# Mutating a minibinder against a bacterial EVE domain

The starting design was an 86-residue helical minibinder, modelled against a bacterial EVE domain-containing protein.

Target sequence: MAGHWIFKTDPAQYSFQNLLHDRKITWKQVHNTLALKELRNIKLGDIIIIYHDGDEQQLVGTAEAVSNPYQNPDSEDPRFLVVDIKAIKKLTKAVPLWEIKSNSMLKDIDLVNIPELNVDSIDFEMWEEIMVLAKERVK

Starting binder sequence: NPDEGLTEEEKEIRREVRKEMEKFAEEVEKYIAGYPRHVRIRILIYVEDAKGDLDWVPPSKAFKAFEKKKKELEKIAERIIEEYEQ

This is the structural model for those sequences.
Amino acid sequence: MAGHWIFKTDPAQYSFQNLLHDRKITWKQVHNTLALKELRNIKLGDIIIIYHDGDEQQLVGTAEAVSNPYQNPDSEDPRFLVVDIKAIKKLTKAVPLWEIKSNSMLKDIDLVNIPELNVDSIDFEMWEEIMVLAKERVK
Amino acid sequence: NPDEGLTEEEKEIRREVRKEMEKFAEEVEKYIAGYPRHVRIRILIYVEDAKGDLDWVPPSKAFKAFEKKKKELEKIAERIIEEYEQ
Repeated sequence: MAGHWIFKTDPAQYSFQNLLHDRKITWKQVHNTLALKELRNIKLGDIIIIYHDGDEQQLVGTAEAVSNPYQNPDSEDPRFLVVDIKAIKKLTKAVPLWEIKSNSMLKDIDLVNIPELNVDSIDFEMWEEIMVLAKERVK
Repeated sequence: NPDEGLTEEEKEIRREVRKEMEKFAEEVEKYIAGYPRHVRIRILIYVEDAKGDLDWVPPSKAFKAFEKKKKELEKIAERIIEEYEQ
């Protein structure tokens, strides 16, 4: 079964709309040690939900990992990993932070409670709940 | 490997700086133990990043860099705690 992840990005820097336009990108935004530990566990084919930070504070779209994590070729420091992702689709309904915090299953997700964290693993049940809130078909 | 190409004397400096940084990290963990998990993780992210950064500073500057990181981390922890308490 594919893993499920949330990636946080500042849409003023790089938005899900930018990802839709680019179709595929090497995701280089992950710099802190805790997020890099999470990123290391991503596998090719895993599903990623994009969270817009900044003024938006909402889940907006889905992407898929099209590589395993690998060392950032622009860095000599082996800690810095990247992953290639491709856009899947914009969510039918964006899921705002207030709705996440109102949901007993989702309110404690580390990524939405820890500003510095920009990669987080979620289990299948959390992913299903997010898809329901987003008005998306599960499976 | 941050230790590649270092003399034995330089490696010893690195080991001492790592030891001091780990000791400081333990002090921070004790200081923040009473705060909620999300507050503690916010602070510990910066602590872990500092550990990694110190491994890439030249050994001759490593103790000075450690002292600078220590002061920066203290200010960061104070800021994060103040934000939480508001």

The binder lay with its second helix across a site made of loops and helical segments. At one end, its Arg37 formed a salt bridge with target Asp110, and its Ile41 rested on target Ile114. Binder Arg42, Ile45 and Tyr46 gathered around target Glu116, while binder Glu48 and Asp49 met target Thr33. At the far end, binder Asp53 paired with target Arg79, and binder Trp56 lay against target Asp77 and Pro78.

Every structure described here, and every gain, loss or neutral effect, was estimated by computation rather than measured. Each design was made by mutating the incumbent, the best binder so far, and was compared with it. Mutated residues always belong to the binder.

## Design 1: Glu16 to Ala, Glu48 to Met

Changing Glu16 to Ala and Glu48 to Met was expected to enhance affinity. Position 16, in the first helix, had no lasting contact with the target in either form. At position 48, glutamate had leaned only on target Thr33, whereas methionine also reached Leu34. A flexible nonpolar side chain plausibly suited that leucine better than a carboxylate did, although neither mutation was tried alone. Both were kept in the new incumbent.

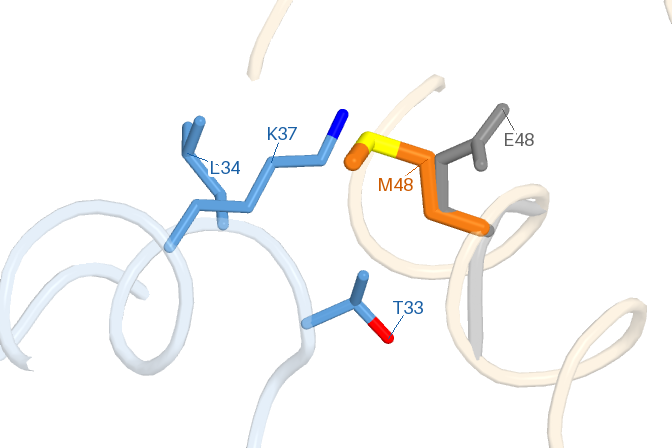
Glu48 to Met beside target Thr33, Leu34 and Lys37, with the old side chain in gray, the new one in orange and target residues in blue. Dashes in these pictures mark polar contacts in a single prediction; some don't hold up in repeat predictions, and the text doesn't count them.

## Design 2: Arg37 to Tyr, Asp49 to Glu

With Arg37 to Tyr and Asp49 to Glu, the binder ranked far worse. It could not be placed reliably on the target, so only the old contacts offered clues. Tyrosine lacked the charge that had paired with target Asp110. Asp49 had nestled against target Asn32 and hydrogen-bonded to the backbone and side chain of Thr33, a fit that the longer glutamate may have overshot. The incumbent stayed.

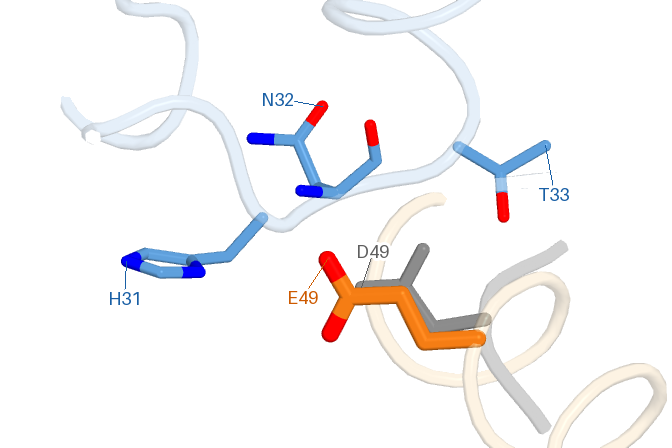
Asp49 to Glu, shown with target His31, Asn32 and Thr33.

## Design 3: Ile41 to Arg

The single mutation Ile41 to Arg was predicted to bind worse. Arginine still touched target Ile114 and added a salt bridge to Asp110, and binder Arg42 also came to rest on Ile114. These gains did not explain the decline. Perhaps a branched hydrophobic residue covered Ile114 better, and a further charge added little where binder Arg37 already served Asp110. Ile41 was retained.

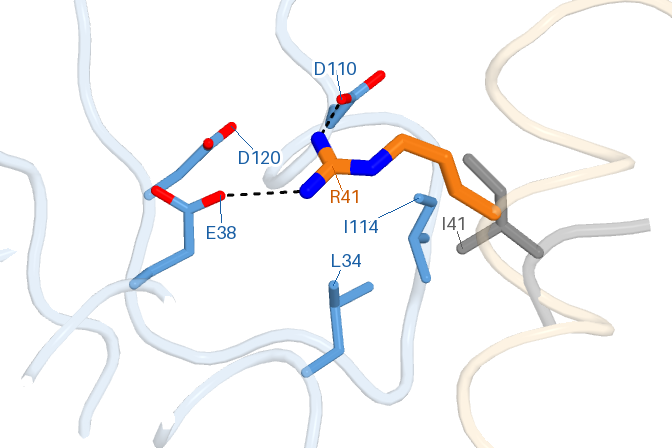
Ile41 to Arg among target residues including Leu34, Asp110 and Ile114.

## Design 4: Arg37 to Lys, Asp49 to His, Gly52 to Asp

Combining Arg37 to Lys, Asp49 to His and Gly52 to Asp was expected to reduce affinity sharply. No dependable bound structure emerged. Lysine preserved the charge facing target Asp110, and the new aspartate stood where glycine had only grazed target Arg79. Histidine put a ring where a small carboxylate had engaged target Thr33, a plausible source of trouble, though the effects could not be separated. None was kept.

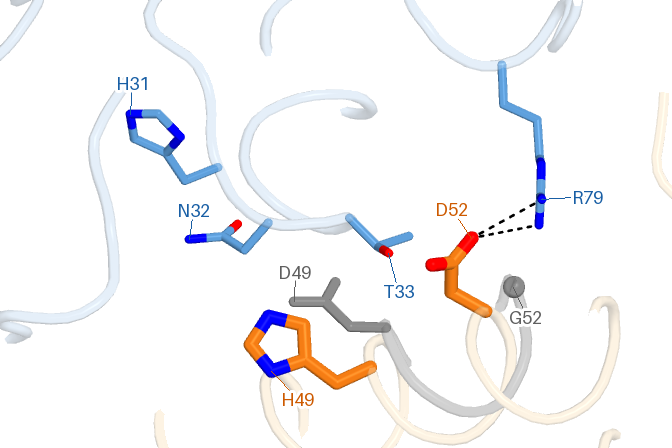
Asp49 to His and Gly52 to Asp near target His31, Asn32, Thr33 and Arg79.

## Design 5: Ile41 to Val, Asp49 to His

Ile41 to Val together with Asp49 to His ranked far worse and was discarded. The binder's position was again uncertain. Valine offered less surface to target Ile114, and histidine may have disrupted the hydrogen bonds to Thr33. Its presence in this design and the previous one cast suspicion on His49 without isolating it.

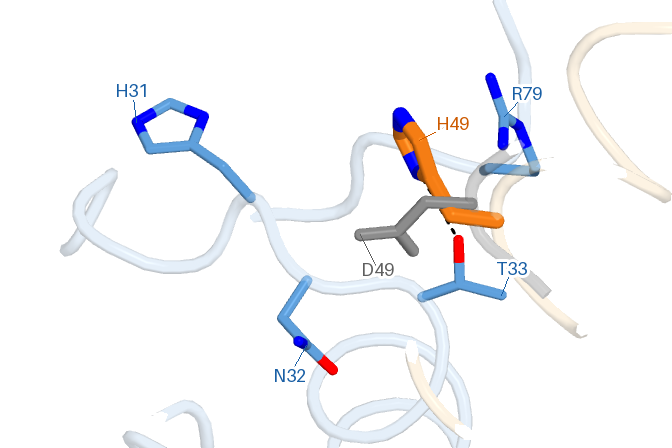
Asp49 to His, with target His31, Asn32, Thr33 and Arg79.

## Design 6: Ala62 to Ser

Mutating Ala62 to Ser left predicted affinity about the same. This position lay in the third helix, and neither residue made a persistent contact with the target, so the added hydroxyl had no evident partner there. The incumbent kept its alanine.

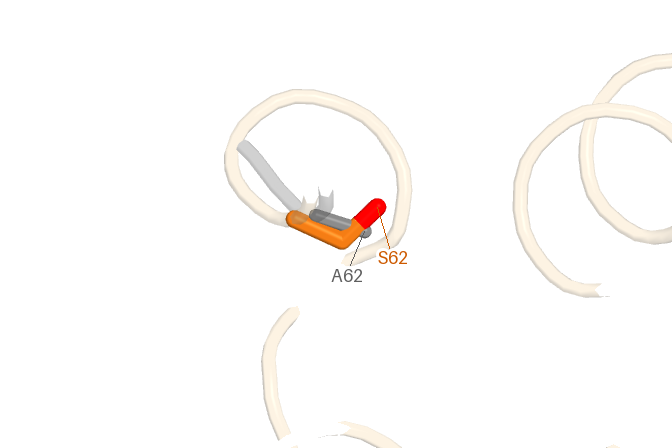
Ala62 to Ser, with no target residue near enough to draw.

## Design 7: Asp49 to Gly, Gly52 to Ala, Asp53 to Glu

The binder carrying Asp49 to Gly, Gly52 to Ala and Asp53 to Glu was predicted to bind far worse. Its placement was too uncertain to read new contacts. Glycine removed the side chain that had bonded to target Thr33, and glycine also tends to destabilize helices. Alanine added a methyl group near target Arg79, while glutamate lengthened that arginine's salt-bridge partner. All three were dropped.

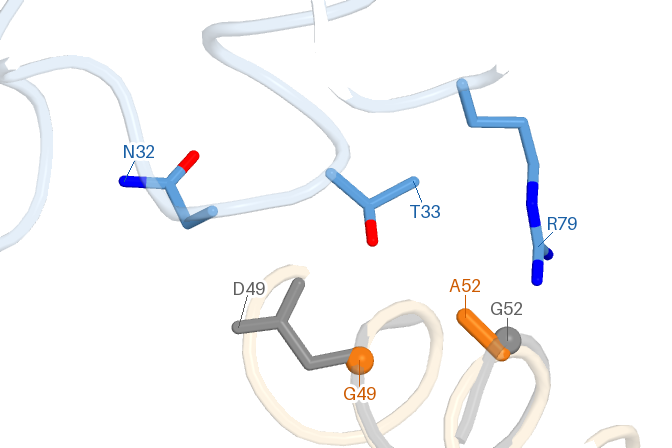
Asp49 to Gly and Gly52 to Ala opposite target Asn32, Thr33 and Arg79.

## Design 8: Ile41 to Val, Ile45 to Leu

Pairing Ile41 to Val with Ile45 to Leu was expected to reduce affinity. The model gave no trustworthy arrangement of the complex. Ile41 had covered target Ile114, and Ile45 had fitted among target Asn32, Leu34 and Glu116. Both replacements were still hydrophobic, which suggested that size or branching mattered at one or both positions. The isoleucines stayed.

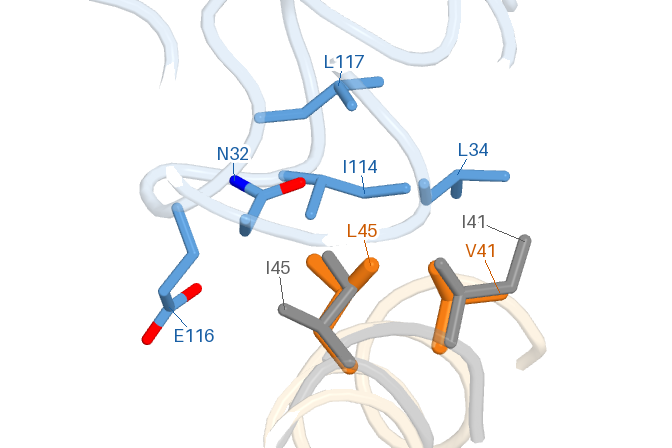
Ile45 to Leu and Ile41 to Val facing target Asn32, Leu34, Ile114, Glu116 and Leu117.

## Design 9: Asp49 to Leu

On its own, Asp49 to Leu ranked far worse. No convincing bound position was found. Leucine resembles aspartate in its branching but has no charge, and its side chain cannot accept hydrogen bonds. It probably left the polar groups of target Thr33 without a partner. This design showed that a change at position 49 alone could cause a large predicted loss, and Asp49 remained.

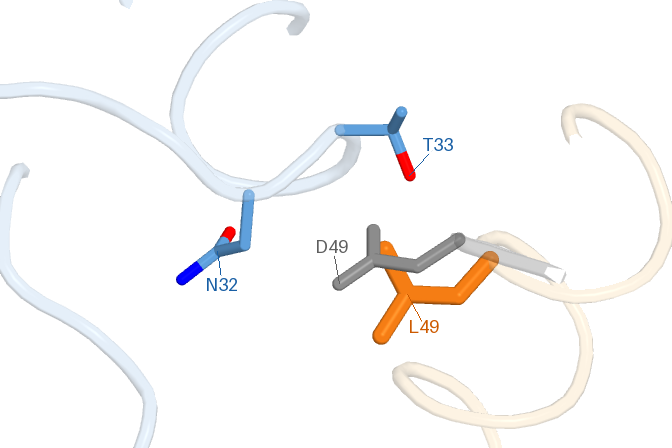
Asp49 to Leu next to target Asn32 and Thr33.

## Design 10: Arg42 to Gln, Tyr46 to Phe, Asp49 to Glu

A steep fall in affinity was predicted for Arg42 to Gln, Tyr46 to Phe and Asp49 to Glu. The binding geometry was unresolved. Glutamine lacked the charge for Arg42's salt bridge to target Glu116, and phenylalanine lacked the hydroxyl with which Tyr46 had bonded to the same residue. With the contact to target Thr33 also altered, no single cause could be assigned. The incumbent was unchanged.

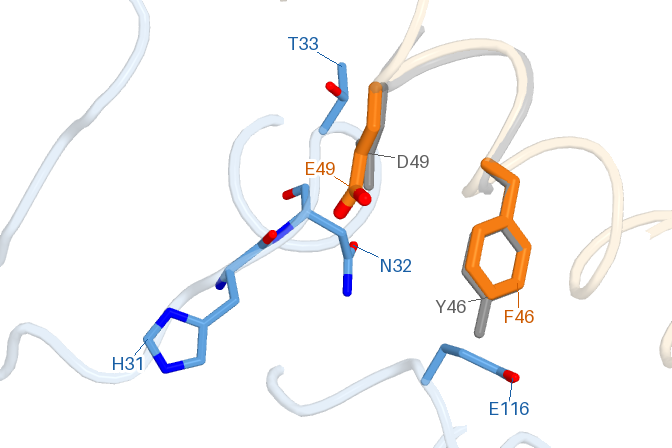
Asp49 to Glu and Tyr46 to Phe, with target His31, Asn32, Thr33 and Glu116.

## Design 11: Arg42 to Gln, Tyr46 to Met

Arg42 to Gln with Tyr46 to Met ranked far worse. The binder had no well-defined place on the target, even with Asp49 intact. Both original residues had packed against target Glu116 and supplied polar partners for its carboxylate, and Arg42 had also touched Pro115. The result suggested that this cluster mattered in its own right. Neither mutation was adopted.

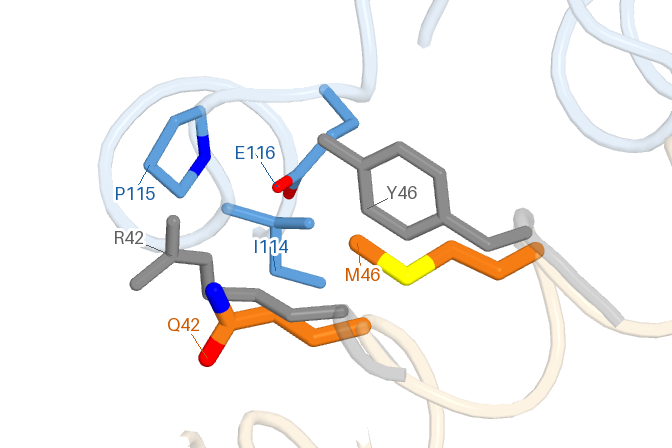
Arg42 to Gln and Tyr46 to Met beside target Ile114, Pro115 and Glu116.

## Design 12: Arg37 to Lys, Trp56 to Arg

Introducing Arg37 to Lys and Trp56 to Arg gave a binder predicted to bind worse. Lysine maintained the salt bridge to target Asp110. In the incumbent, Trp56 had spread over target Asp77, Pro78 and Arg79. Arginine gained a salt bridge to Asp77 and a hydrogen bond to the backbone of target Glu76, but gave up the packing on Pro78 and brought a positive charge close to Arg79. That trade may have been the main cost, though the lysine could have contributed. Both were rejected.

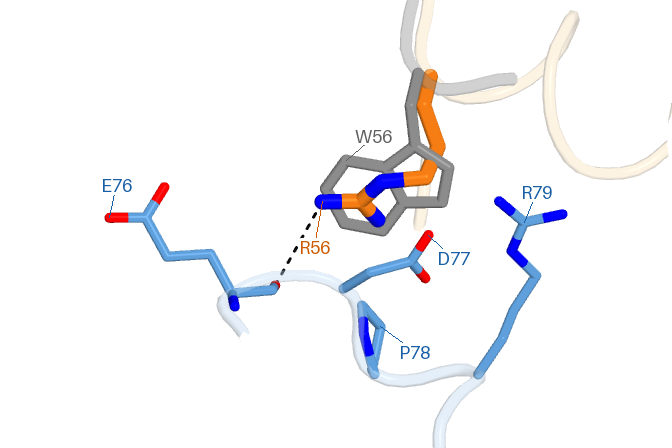
Trp56 to Arg at target Glu76, Asp77, Pro78 and Arg79.

## Design 13: Ile45 to His, Asp53 to Tyr, Trp56 to Tyr

Together, Ile45 to His, Asp53 to Tyr and Trp56 to Tyr were expected to reduce affinity greatly. The complex could not be modelled with confidence. Histidine put a polar ring where isoleucine had met target Leu34, Tyr53 could not replace the salt bridge to target Arg79, and Tyr56 offered a smaller ring to target Pro78. Any of these might have hurt, and the incumbent stood.

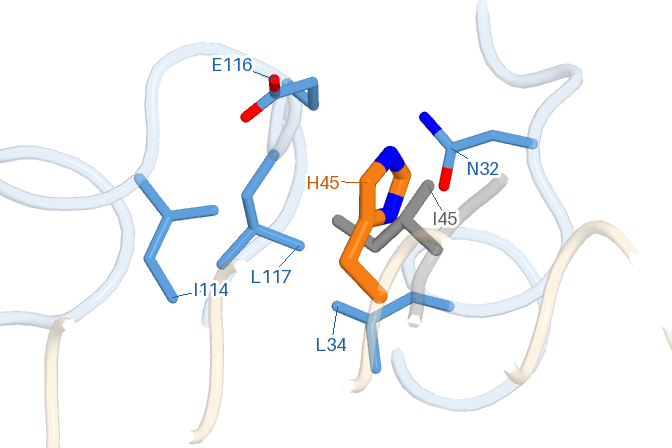
Ile45 to His among target Asn32, Leu34, Ile114, Glu116 and Leu117.

## Design 14: Gly52 to Ser

Gly52 to Ser, made alone, was predicted to bind better. Glycine had scarcely reached target Arg79, whereas serine hydrogen-bonded to it through both backbone and side-chain interactions. A small hydroxyl apparently fitted the space beside binder Asp53, which already paired with that arginine. Replacing glycine may also have steadied the helix. This design became the incumbent.

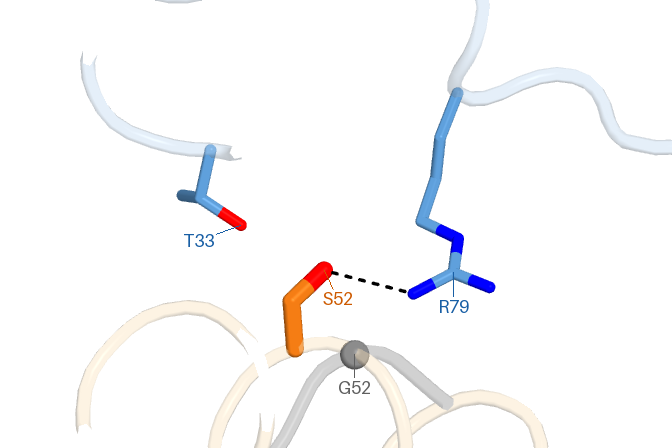
Gly52 to Ser, shown with target Thr33 and Arg79.

## Design 15: Arg37 to Asn, Ser52 to Asn

The combination of Arg37 to Asn and Ser52 to Asn ranked far worse. It yielded no reliable binding geometry. Asn37 was short and neutral, unable to form the salt bridge to target Asp110. Asn52 could in principle form hydrogen bonds, but may have been too bulky to reproduce serine's fit against target Arg79. Both were set aside.

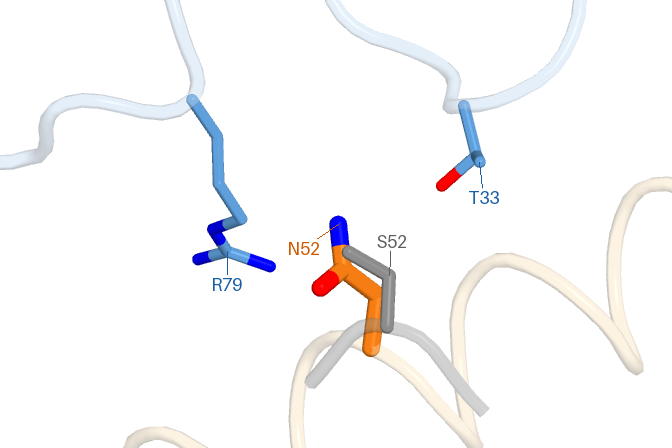
Ser52 to Asn near target Thr33 and Arg79.

## Design 16: Ile32 to Leu, Ser52 to Tyr, Arg79 to Lys

Mutating Ile32 to Leu, Ser52 to Tyr and the binder's own Arg79 to Lys was expected to reduce affinity. Binder positions 32 and 79 had no sustained target contacts before or after. Tyrosine packed against target Asp77 and Arg79, hydrogen-bonding to Asp77 and to the Arg79 backbone. However, serine's bond to the arginine side chain disappeared, as did the packing of binder Trp56 on that residue. The large ring may have gained contacts at its neighbour's expense. None of the three was carried forward.

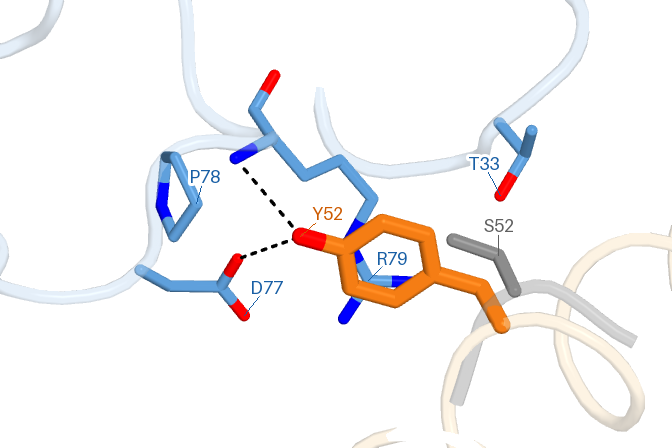
Ser52 to Tyr beside target Thr33, Asp77, Pro78 and Arg79.

## Design 17: Glu27 to Lys, Ile32 to Val, Ala77 to Val

With Glu27 to Lys, Ile32 to Val and Ala77 to Val, the binder ranked better. The first two positions lay in the first helix and the other in the third, and none was in regular contact with the target before or after. Contacts therefore did not explain the gain. An effect on the binder's own packing or charge was possible. All three entered the new incumbent.

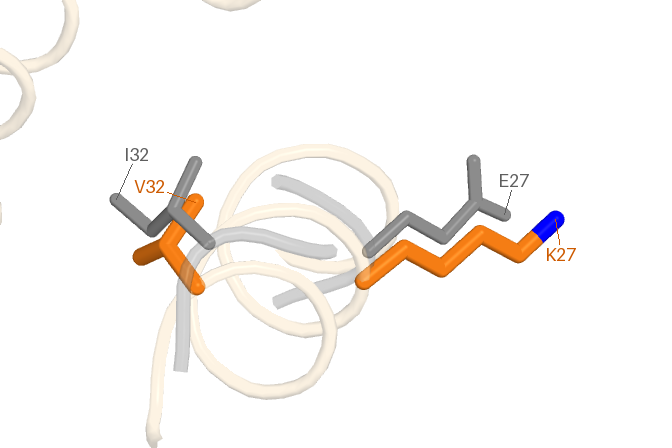
Glu27 to Lys and Ile32 to Val, with no target residue close enough to show.

## Design 18: Tyr46 to Phe, Asp49 to Asn

Tyr46 to Phe plus Asp49 to Asn was predicted to bind far worse. Phenylalanine still lay against target Glu116 but lost the hydrogen bond. Asparagine preserved the packing on target Asn32 and the hydrogen bonds to Thr33. The missing hydroxyl was the visible difference, but a neutral amide may also have been a weaker acceptor than the carboxylate, so the blame could not be divided. The incumbent was retained.

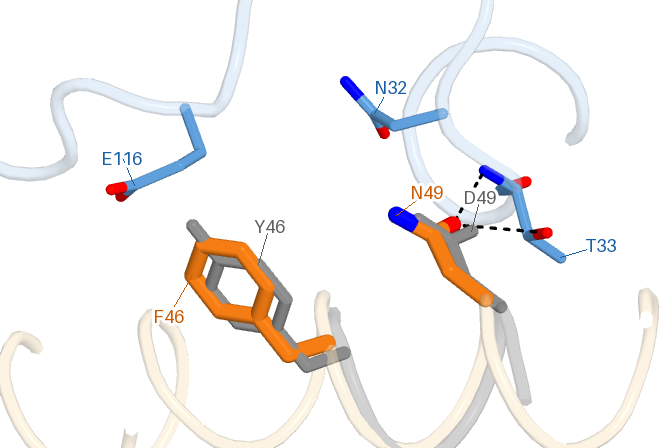
Asp49 to Asn and Tyr46 to Phe, with target Asn32, Thr33 and Glu116.

## The best design

Design 17 was the best overall. It ranked far better than the start, and its interface was predicted with confidence. It carried Glu16 to Ala, Glu27 to Lys, Ile32 to Val, Glu48 to Met, Gly52 to Ser and Ala77 to Val. Of these positions, only 48 and 52 engaged the target. The unmutated binder His38 also rested on target Asn113 in this model.

Final binder sequence: NPDEGLTEEEKEIRRAVRKEMEKFAEKVEKYVAGYPRHVRIRILIYVMDAKSDLDWVPPSKAFKAFEKKKKELEKIVERIIEEYEQ

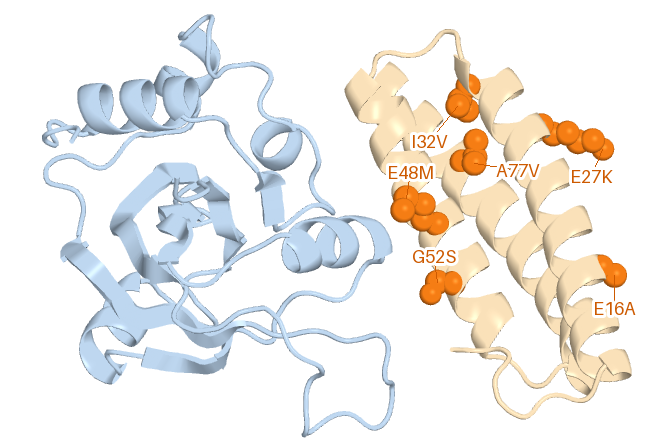
The final complex, with the target in pale blue, the binder in pale orange and side chains that differ from the start as orange spheres.

## What this target wants from a binder

The predictions favored a single helix carrying polar anchors around a closely fitted hydrophobic middle. The clearest anchor was binder Asp49, a short carboxylate against target Asn32 and Thr33. Every design that replaced it ranked far worse, although only leucine was tried alone. Target Glu116 was best served by the positive charge of Arg42 and the hydroxyl of Tyr46, and target Asp110 by a positive residue at binder position 37, with arginine the best supported choice.

In the middle, the models preferred binder Ile41 on target Ile114, Ile45 against target Leu34, and Met48 reaching that same leucine. Around target Arg79, they favored a small hydroxyl at binder position 52, an acid at 53 and a broad aromatic ring at 56 that also covered target Pro78. Most of these preferences came from combined mutations, with Ile41 and Ser52 supported by single changes.

The predictions argued against removing the polar anchors, shrinking or reshaping the isoleucines, placing bulky residues at position 52, and bringing positive charge near target Arg79. They also warned against trading a good fit for extra salt bridges, since designs with arginine at position 41 or 56 gained one and still ranked worse.